Interviewer: How does a nanobody hold on to a site where acidic loops sit beside hydrophobic strand residues, given that carboxylates resist being taken out of water? The target is a DUF4176 domain-containing protein from Lacticaseibacillus, possibly just one domain of it.

Target sequence: MLTKEQYFMSNIYPLGSVVTLKDGTQKVMIIGRGVVTNGDEGKEFFDYVACLYPAGIFNEQMIYFNQENIDHCFFKGFSDEEEAAFDEVYPSLVAKLPEDVKRGEV

Starting nanobody: EVQLVESGGGLVQPGGSLRLSCAASGFTISNSRISWVRQAPGKGLEWIGRINRGGDTKYNPSLKSLVTISRDNSKNTLYLQMNSLRAEDTATYYCARRKRYYPNLEYWGQGTTVTVSS

This is the structural model for those sequences.
């Protein structure tokens, strides 16, 4: 376990966290972090990809959003030493993205 | 129900200008990212540009000097101004909306046809 002082600077939610998004009431569950899409406008980066709660990925397209799009967190997912390590390196992973990858807007 | 209806197409001479409209219903246009896309006869879809929720525009670099996207929130309508039109701009022009938080364009209009010819 990492020390309690180490890198609580990151706000990134663990996998399995259940949240609602701004302008919506649908709960979603975070299933991925630091994802890049490739669409009509080129490559876009998002902090999160999620499925609908509680059904999961059944019959639903995945949804993409950033930290600032979260309205409320109902459950913070499982977090252990591996999660702490990912949280620590996440900003450097984002900083290594190519310049043609723009932060997605939703 | 979400609907998008394009209008303003027609025959125009080379070098001319044309303004297309996209009337939206079932949602507020200022709350959505909406794109203009075109398809020339026998060709694939070509993205023209989009306006985001905050009103910022982005354009296909190859078309940026020829087009301007704007909107009138009071009429719930999006516009595409096209200038210096050429024969290769002959196409069916669509407006299309993505649902918030979803990556793909999911709601399309029927299209309006622009023919650039003498």
């Amino acid at each position: 376990m990492l020390t309690k002082e180490q890198y609580f600077m990151s706000n990134i939610y663990p996998l399995g966290s259940v949240v609602t998004l701004k302008d919506g009431t649908q709960k979603v569950m975070i299933i991925g972090r630091g994802v890049v899409t490739n669409g009509d406008e080129g490559k876009e980066f998002f902090d999160y990809v999620a499925c609908l709660y509680p059904a999961g990925i059944f019959n639903e397209q995945m949804i993409y959003f950033n930290q600032e799009n979260i309205d409320h967190c109902f459950f913070k997912g499982f977090s252990d030493e591996e999660e702490a390590a990912f949280d620590e390196v996440y900003p450097s992973l984002v900083a290594k993205l190519p310049e043609d990858v723009k932060r997605g807007e939703v | 129900e979400v609907q998008l209806v394009e209008s303003g197409g027609g025959l125009v001479q080379p070098g001319g200008s044309l303004r297309l409209s996209c009337a939206a219903s079932g949602f507020t246009i200022s709350n959505s990212r909406i794109s203009w896309v075109r398809q020339a006869p026998g060709k694939g879809l070509e993205w023209i540009g989009r306006i985001n929720r905050g009103g910022d525009t982005k354009y296909n670099p190859s078309l940026k000097s020829l087009v301007t996207i704007s909107r009138d929130n009071s009429k719930n309508t999006l516009y595409l101004q096209m200038n210096s039109l050429r024969a290769e701009d002959t196409a069916t022009y669509y407006c299309a909306r993505r649902k918030r938080y979803y990556p793909n364009l999911e709601y399309w209009g029927q299209g309006t046809t622009v023919t650039v010819s003498s």

Designer: All structures and binding outcomes here are computer predictions, not measurements. Numbering runs sequentially along each chain rather than by an antibody scheme. At the start, binder arginines form salt bridges with target Asp23, Glu41 and Glu44, while Tyr101, Tyr102 and Pro103 of the binder's CDR3 loop lie against the strands.

Interviewer: What does R100I/Y102S/L105K do to the binder?

Designer: It is predicted to weaken binding greatly. Originally, binder Arg100 pairs with target Asp23, Tyr102 rests on target Ile63, and Leu105 grazes target Asp40. The mutant cannot be placed reliably, so the cause stays open, and the starting design remains our reference.

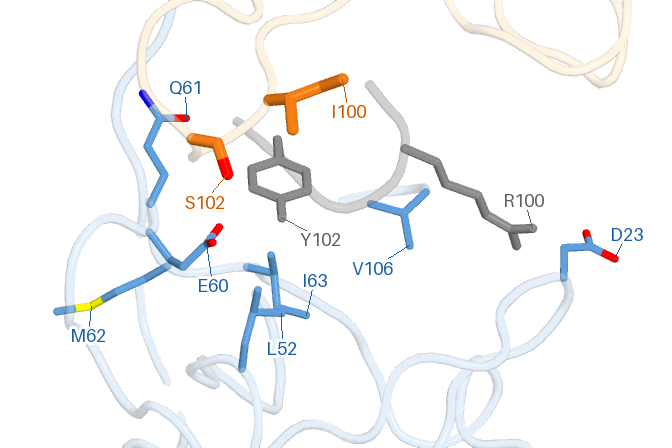
R100I and Y102S laid onto the earlier pose near target Asp23, Ile63 and Val106, with old side chains gray, new ones orange and target residues blue. Each close-up shows one of several predicted models, with close polar atoms joined by dashes; the text follows the consensus of the predictions, so the two can differ.

Interviewer: And R50P/Y101I/Y102T?

Designer: A large predicted loss, with no dependable pose. It removes binder Arg50, which pairs with target Glu41, and both tyrosines, of which Tyr101 lies against target Leu21, Phe65 and Val106. Proline may also distort the backbone.

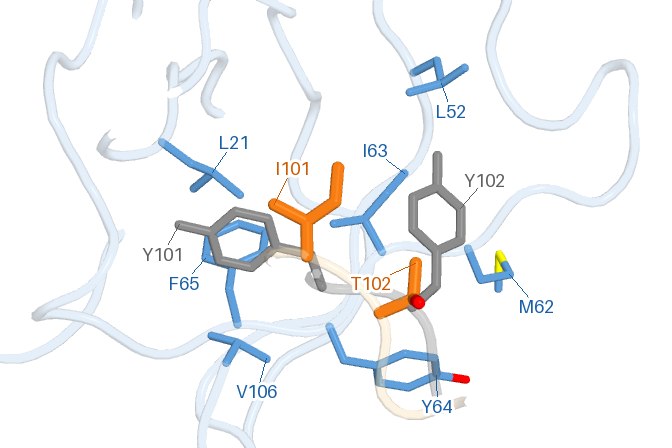
Y101I and Y102T beside target Leu21, Ile63, Phe65 and Val106.

Interviewer: How does R33L/K58Y/L105N fare?

Designer: It comes out ahead in the prediction and becomes the reference. Binder position 33 trades salt bridges with target Glu41 and Glu44 for packing against target Glu105 and Val106. Binder Tyr58 lacks the lysine's hydrogen bond to the target backbone, and Asn105 has no steady contact. Leucine may relieve a crowd of positive charges, but the substitutions arrive together, so none earns sole credit.

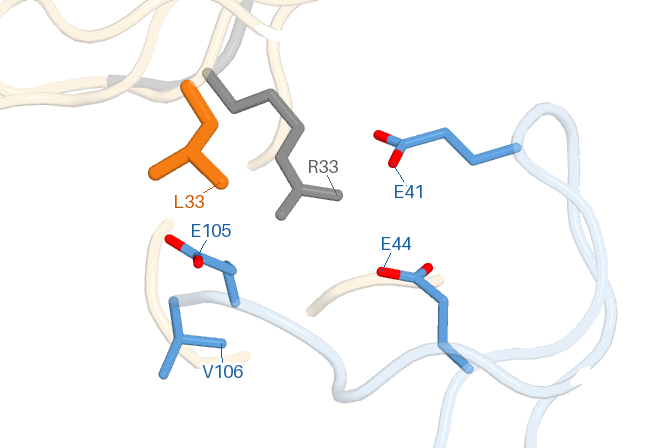
R33L with target Glu41, Glu44, Glu105 and Val106.

Interviewer: What about N31D/I34M, in CDR1?

Designer: This pair is predicted to improve binding and is carried forward. Neither position touches the target steadily before or after, so the contacts don't explain the gain.

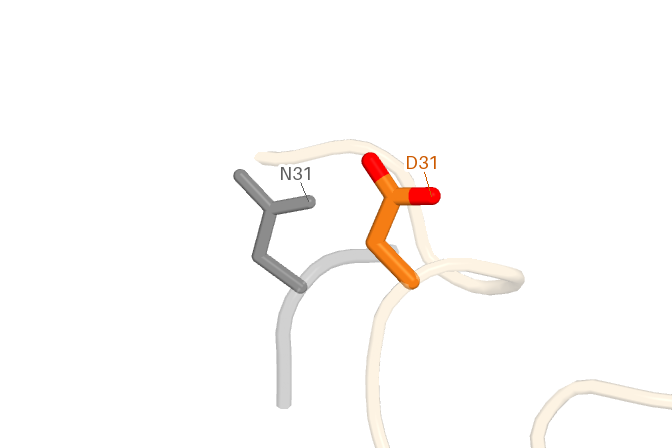
N31D, with no target residue close enough to draw.

Interviewer: What happens with L33Y/Y101V/N104Y?

Designer: It falls far behind in the prediction, and its placement is uncertain. Valine probably cannot span the hydrophobic patch that binder Tyr101 covers. The new tyrosines may also be too bulky where binder Leu33 meets target Val106 and binder Asn104 hydrogen-bonds to target Asp40.

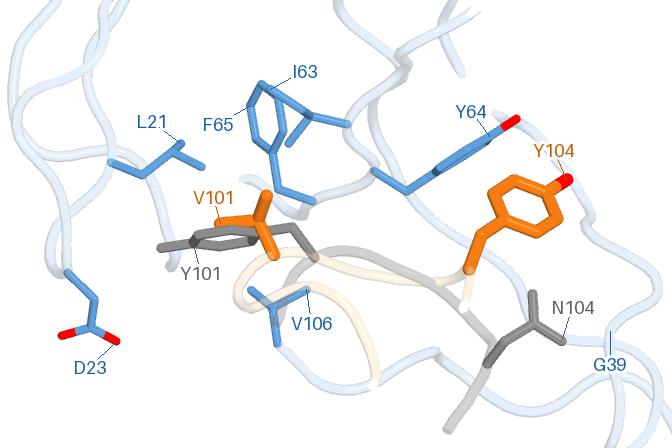
Y101V and N104Y near target Leu21, Gly39, Ile63 and Phe65.

Interviewer: And Y102S by itself?

Designer: A predicted gain, so it joins the reference. The tyrosine lies against target Ile63, whereas serine only brushes target Tyr64 and Val106. Binder Asn104 gains a hydrogen bond to the backbone of target Asp40, suggesting that a smaller residue lets CDR3 settle better. The first mutant's loss therefore probably reflects its other substitutions, or the combination.

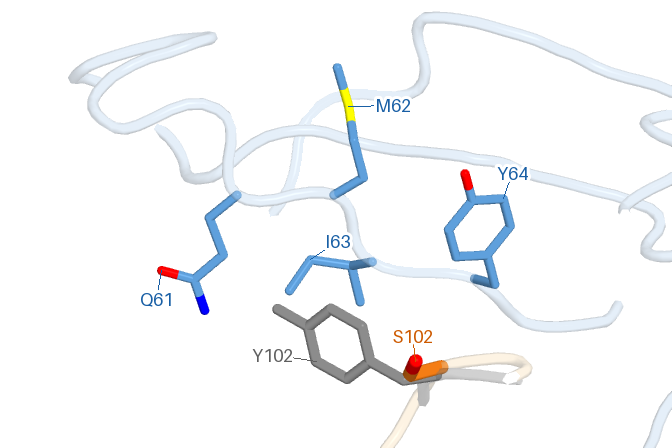
Y102S beside target Gln61, Met62, Ile63 and Tyr64.

Interviewer: What does R50N do?

Designer: It is predicted to impair binding. Binder Arg50 forms salt bridges with target Glu41 and Glu105. Asparagine still hydrogen-bonds to that Glu41, but a short, neutral amide seems a poor replacement for a positive charge between carboxylates.

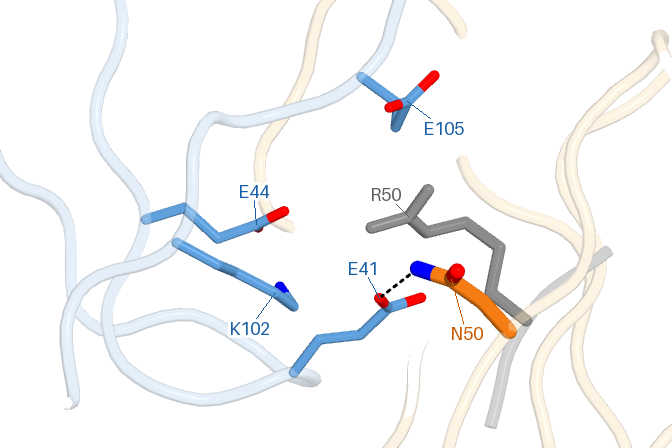
R50N with target Glu41, Glu44, Lys102 and Glu105.

Interviewer: How about L33W?

Designer: That comes out behind in the prediction. Tryptophan touches target Glu105 and Val106 as leucine does, but neighboring contacts go, including binder Ser35's hydrogen bond to target Glu41. Although binder Arg53 gains a salt bridge to target Asp23, the large ring probably disturbs the fit.

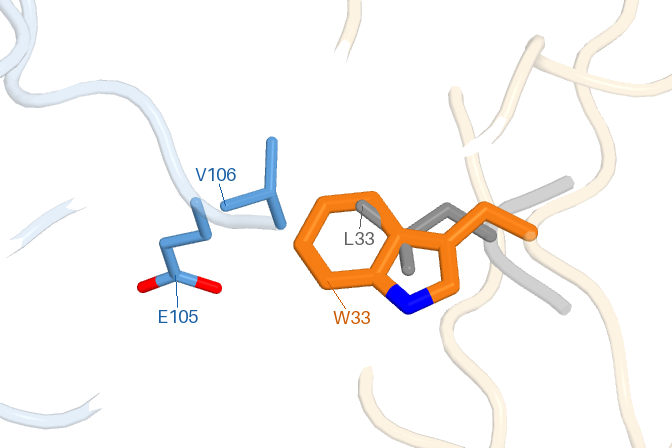
L33W against target Glu105 and Val106.

Interviewer: And Y101T/N104Q?

Designer: Binding is predicted to weaken sharply, and no reliable pose emerges. Threonine offers much less surface to target Leu21, Ile63, Phe65 and Val106, while the longer glutamine may misplace the amide that bonds to target Asp40. Either could contribute.

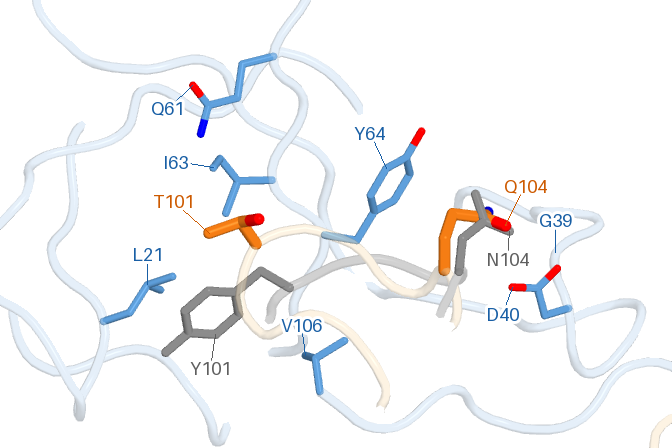
Y101T and N104Q laid onto the earlier pose near target Leu21, Asp40 and Ile63.

Interviewer: Where does S35K/R100Y land?

Designer: Far behind the reference in the prediction. Binder Lys35 replaces a hydrogen bond with salt bridges to target Asp40 and Glu41, and binder Tyr100 exchanges the salt bridge to target Asp23 for broader packing. But the pose shifts: binder Tyr101 leaves target Ile63 and Val106, and binder Arg50 approaches the like charge of target Lys102. The new contacts apparently cost more than they bring.

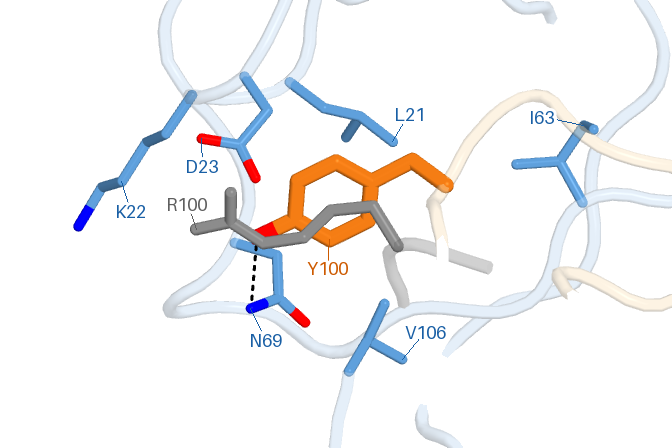
R100Y near target Leu21, Asp23, Asn69 and Val106, with the old binder laid onto the new pose.

Interviewer: What about S32F?

Designer: Predicted binding is essentially unchanged, and the reference keeps serine. Neither side chain makes steady contact with the target, which may explain the tolerance.

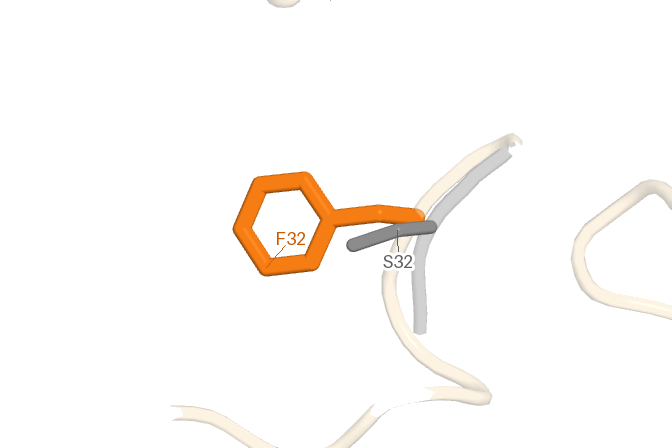
S32F, with no target residue near enough to show.

Interviewer: And R53L?

Designer: A predicted loss. Binder Arg53 donates a hydrogen bond to the backbone of target Val106, which leucine's side chain cannot do. Binder Ser35 and Asn52 also lose contacts, so the arginine may steady its surroundings.

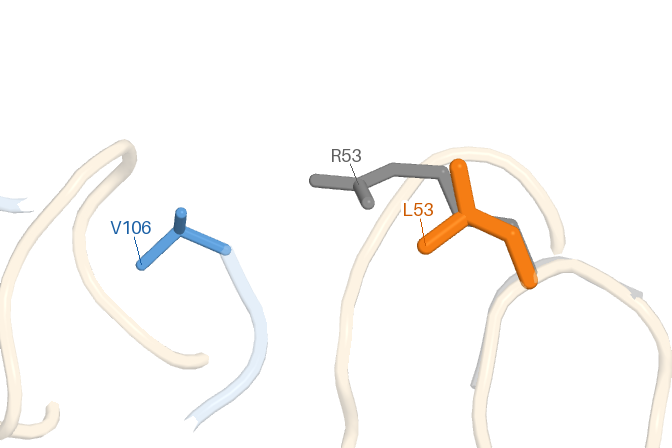
R53L beside target Val106.

Interviewer: How does R50D/Y101T/P103Q compare?

Designer: It is predicted to impair binding severely, with no trustworthy pose to inspect. Aspartate would plausibly repel target Glu41 and Glu105. The binder also gives up the Tyr101 ring and the proline lying against target Thr37 and Tyr64.

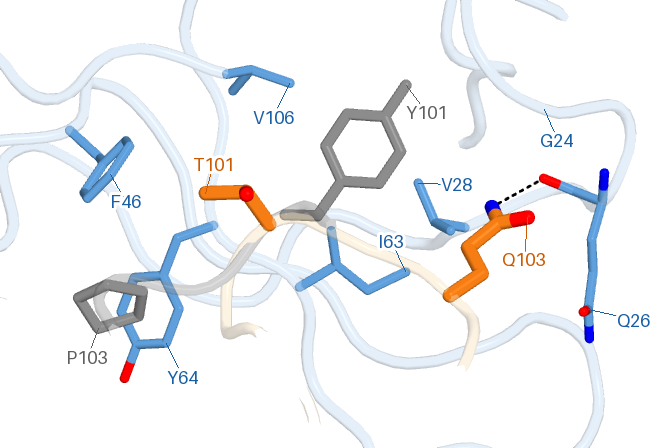
Y101T and P103Q near target Phe46, Ile63, Tyr64 and Val106.

Interviewer: What does P103A do?

Designer: It comes out about level in the prediction, so proline stays. Alanine loses the contact with target Tyr64 but keeps the packing against target Thr37 and the backbone hydrogen bond with target Asp40. The proline ring itself seems dispensable.

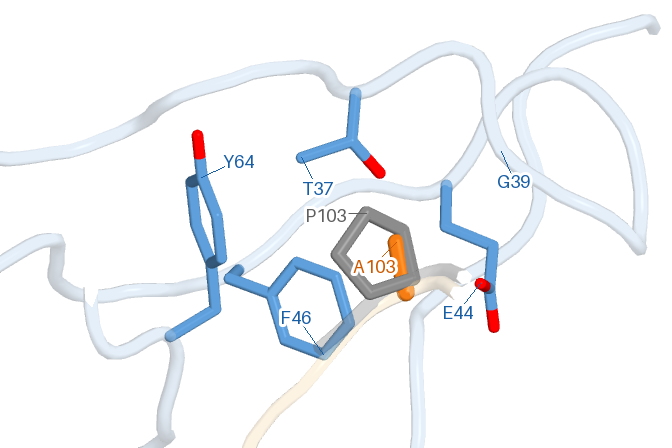
P103A with target Thr37, Phe46 and Tyr64.

Interviewer: And R53S/Y101S?

Designer: A large predicted loss, without a reliable placement. Serine is probably too short either to reach the target Val106 backbone from binder position 53 or to cover the hydrophobic patch from position 101.

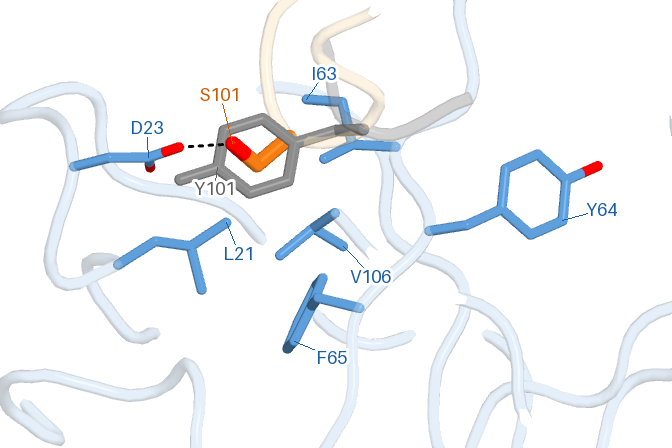
Y101S near target Leu21, Ile63, Phe65 and Val106.

Interviewer: What happens with L33R/N105L, which restores starting residues?

Designer: It is predicted to weaken binding greatly. Binder Arg33 regains salt bridges with target Glu41 and Glu44, but binder Arg50 loses its own, as though the arginines compete. Binder Leu105 keeps the backbone hydrogen bond to target Asp40 but lacks asparagine's side-chain bond. These effects cannot be separated.

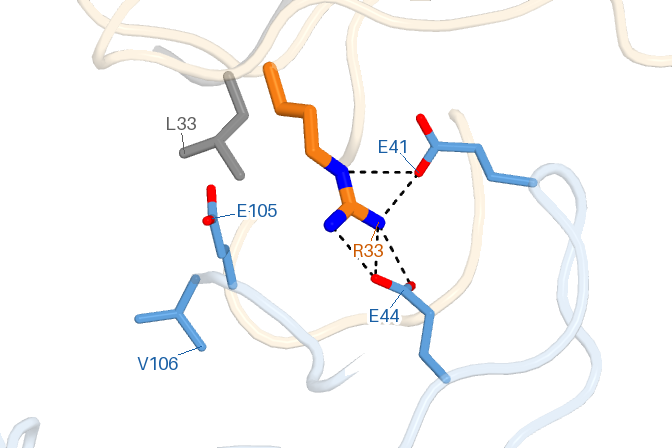
L33R among target Glu41, Glu44, Glu105 and Val106.

Interviewer: And R50K/N52T/R98A?

Designer: It comes out far behind in the prediction. Binder Lys50 still forms salt bridges, now with target Glu41 and Glu44, but Thr52 loses asparagine's hydrogen bond to target Glu105. Binder Ala98 abandons arginine's links to all those glutamates. The acidic cluster is probably left short of partners.

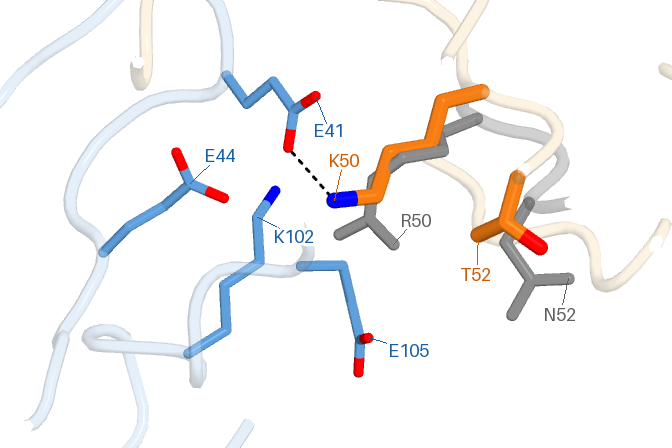
R50K and N52T near target Glu41, Glu44, Lys102 and Glu105.

Interviewer: Which design is best overall?

Designer: The one carrying N31D/R33L/I34M/K58Y/Y102S/L105N, a large predicted gain over the start, with a confidently modelled interface.

Its sequence: EVQLVESGGGLVQPGGSLRLSCAASGFTISDSLMSWVRQAPGKGLEWIGRINRGGDTYYNPSLKSLVTISRDNSKNTLYLQMNSLRAEDTATYYCARRKRYSPNNEYWGQGTTVTVSS

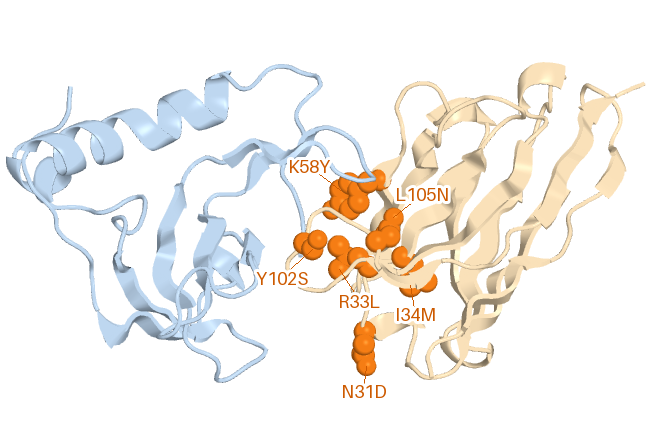
The whole final complex, with the target pale blue, the binder pale orange and side chains that differ from the start as orange spheres.

Interviewer: So what does this target want from a binder?

Designer: The predictions favor well-placed positive charge: binder Arg50 and Arg98 facing the cluster of target Glu41, Glu44 and Glu105, and Arg100 facing target Asp23. Of these, only Arg50 has support from a single substitution. Around them they favor hydrogen-bond donors, with binder Ser35 and Asn52 at the glutamates, Arg53 at the target Val106 backbone, and Asn104 and Asn105 at target Asp40.

On the hydrophobic patch they favor binder Tyr101. Every mutant lacking it shows a large predicted loss, though each carries other substitutions too. Leucine suits binder position 33 better than tryptophan, serine suits 102 better than tyrosine, and 103 accepts proline or alanine. The predictions argue against removing the Arg50 charge, putting leucine at 53, and combinations that shrink Tyr101 or crowd extra positive charge into positions 33 or 35, even on a surface this acidic.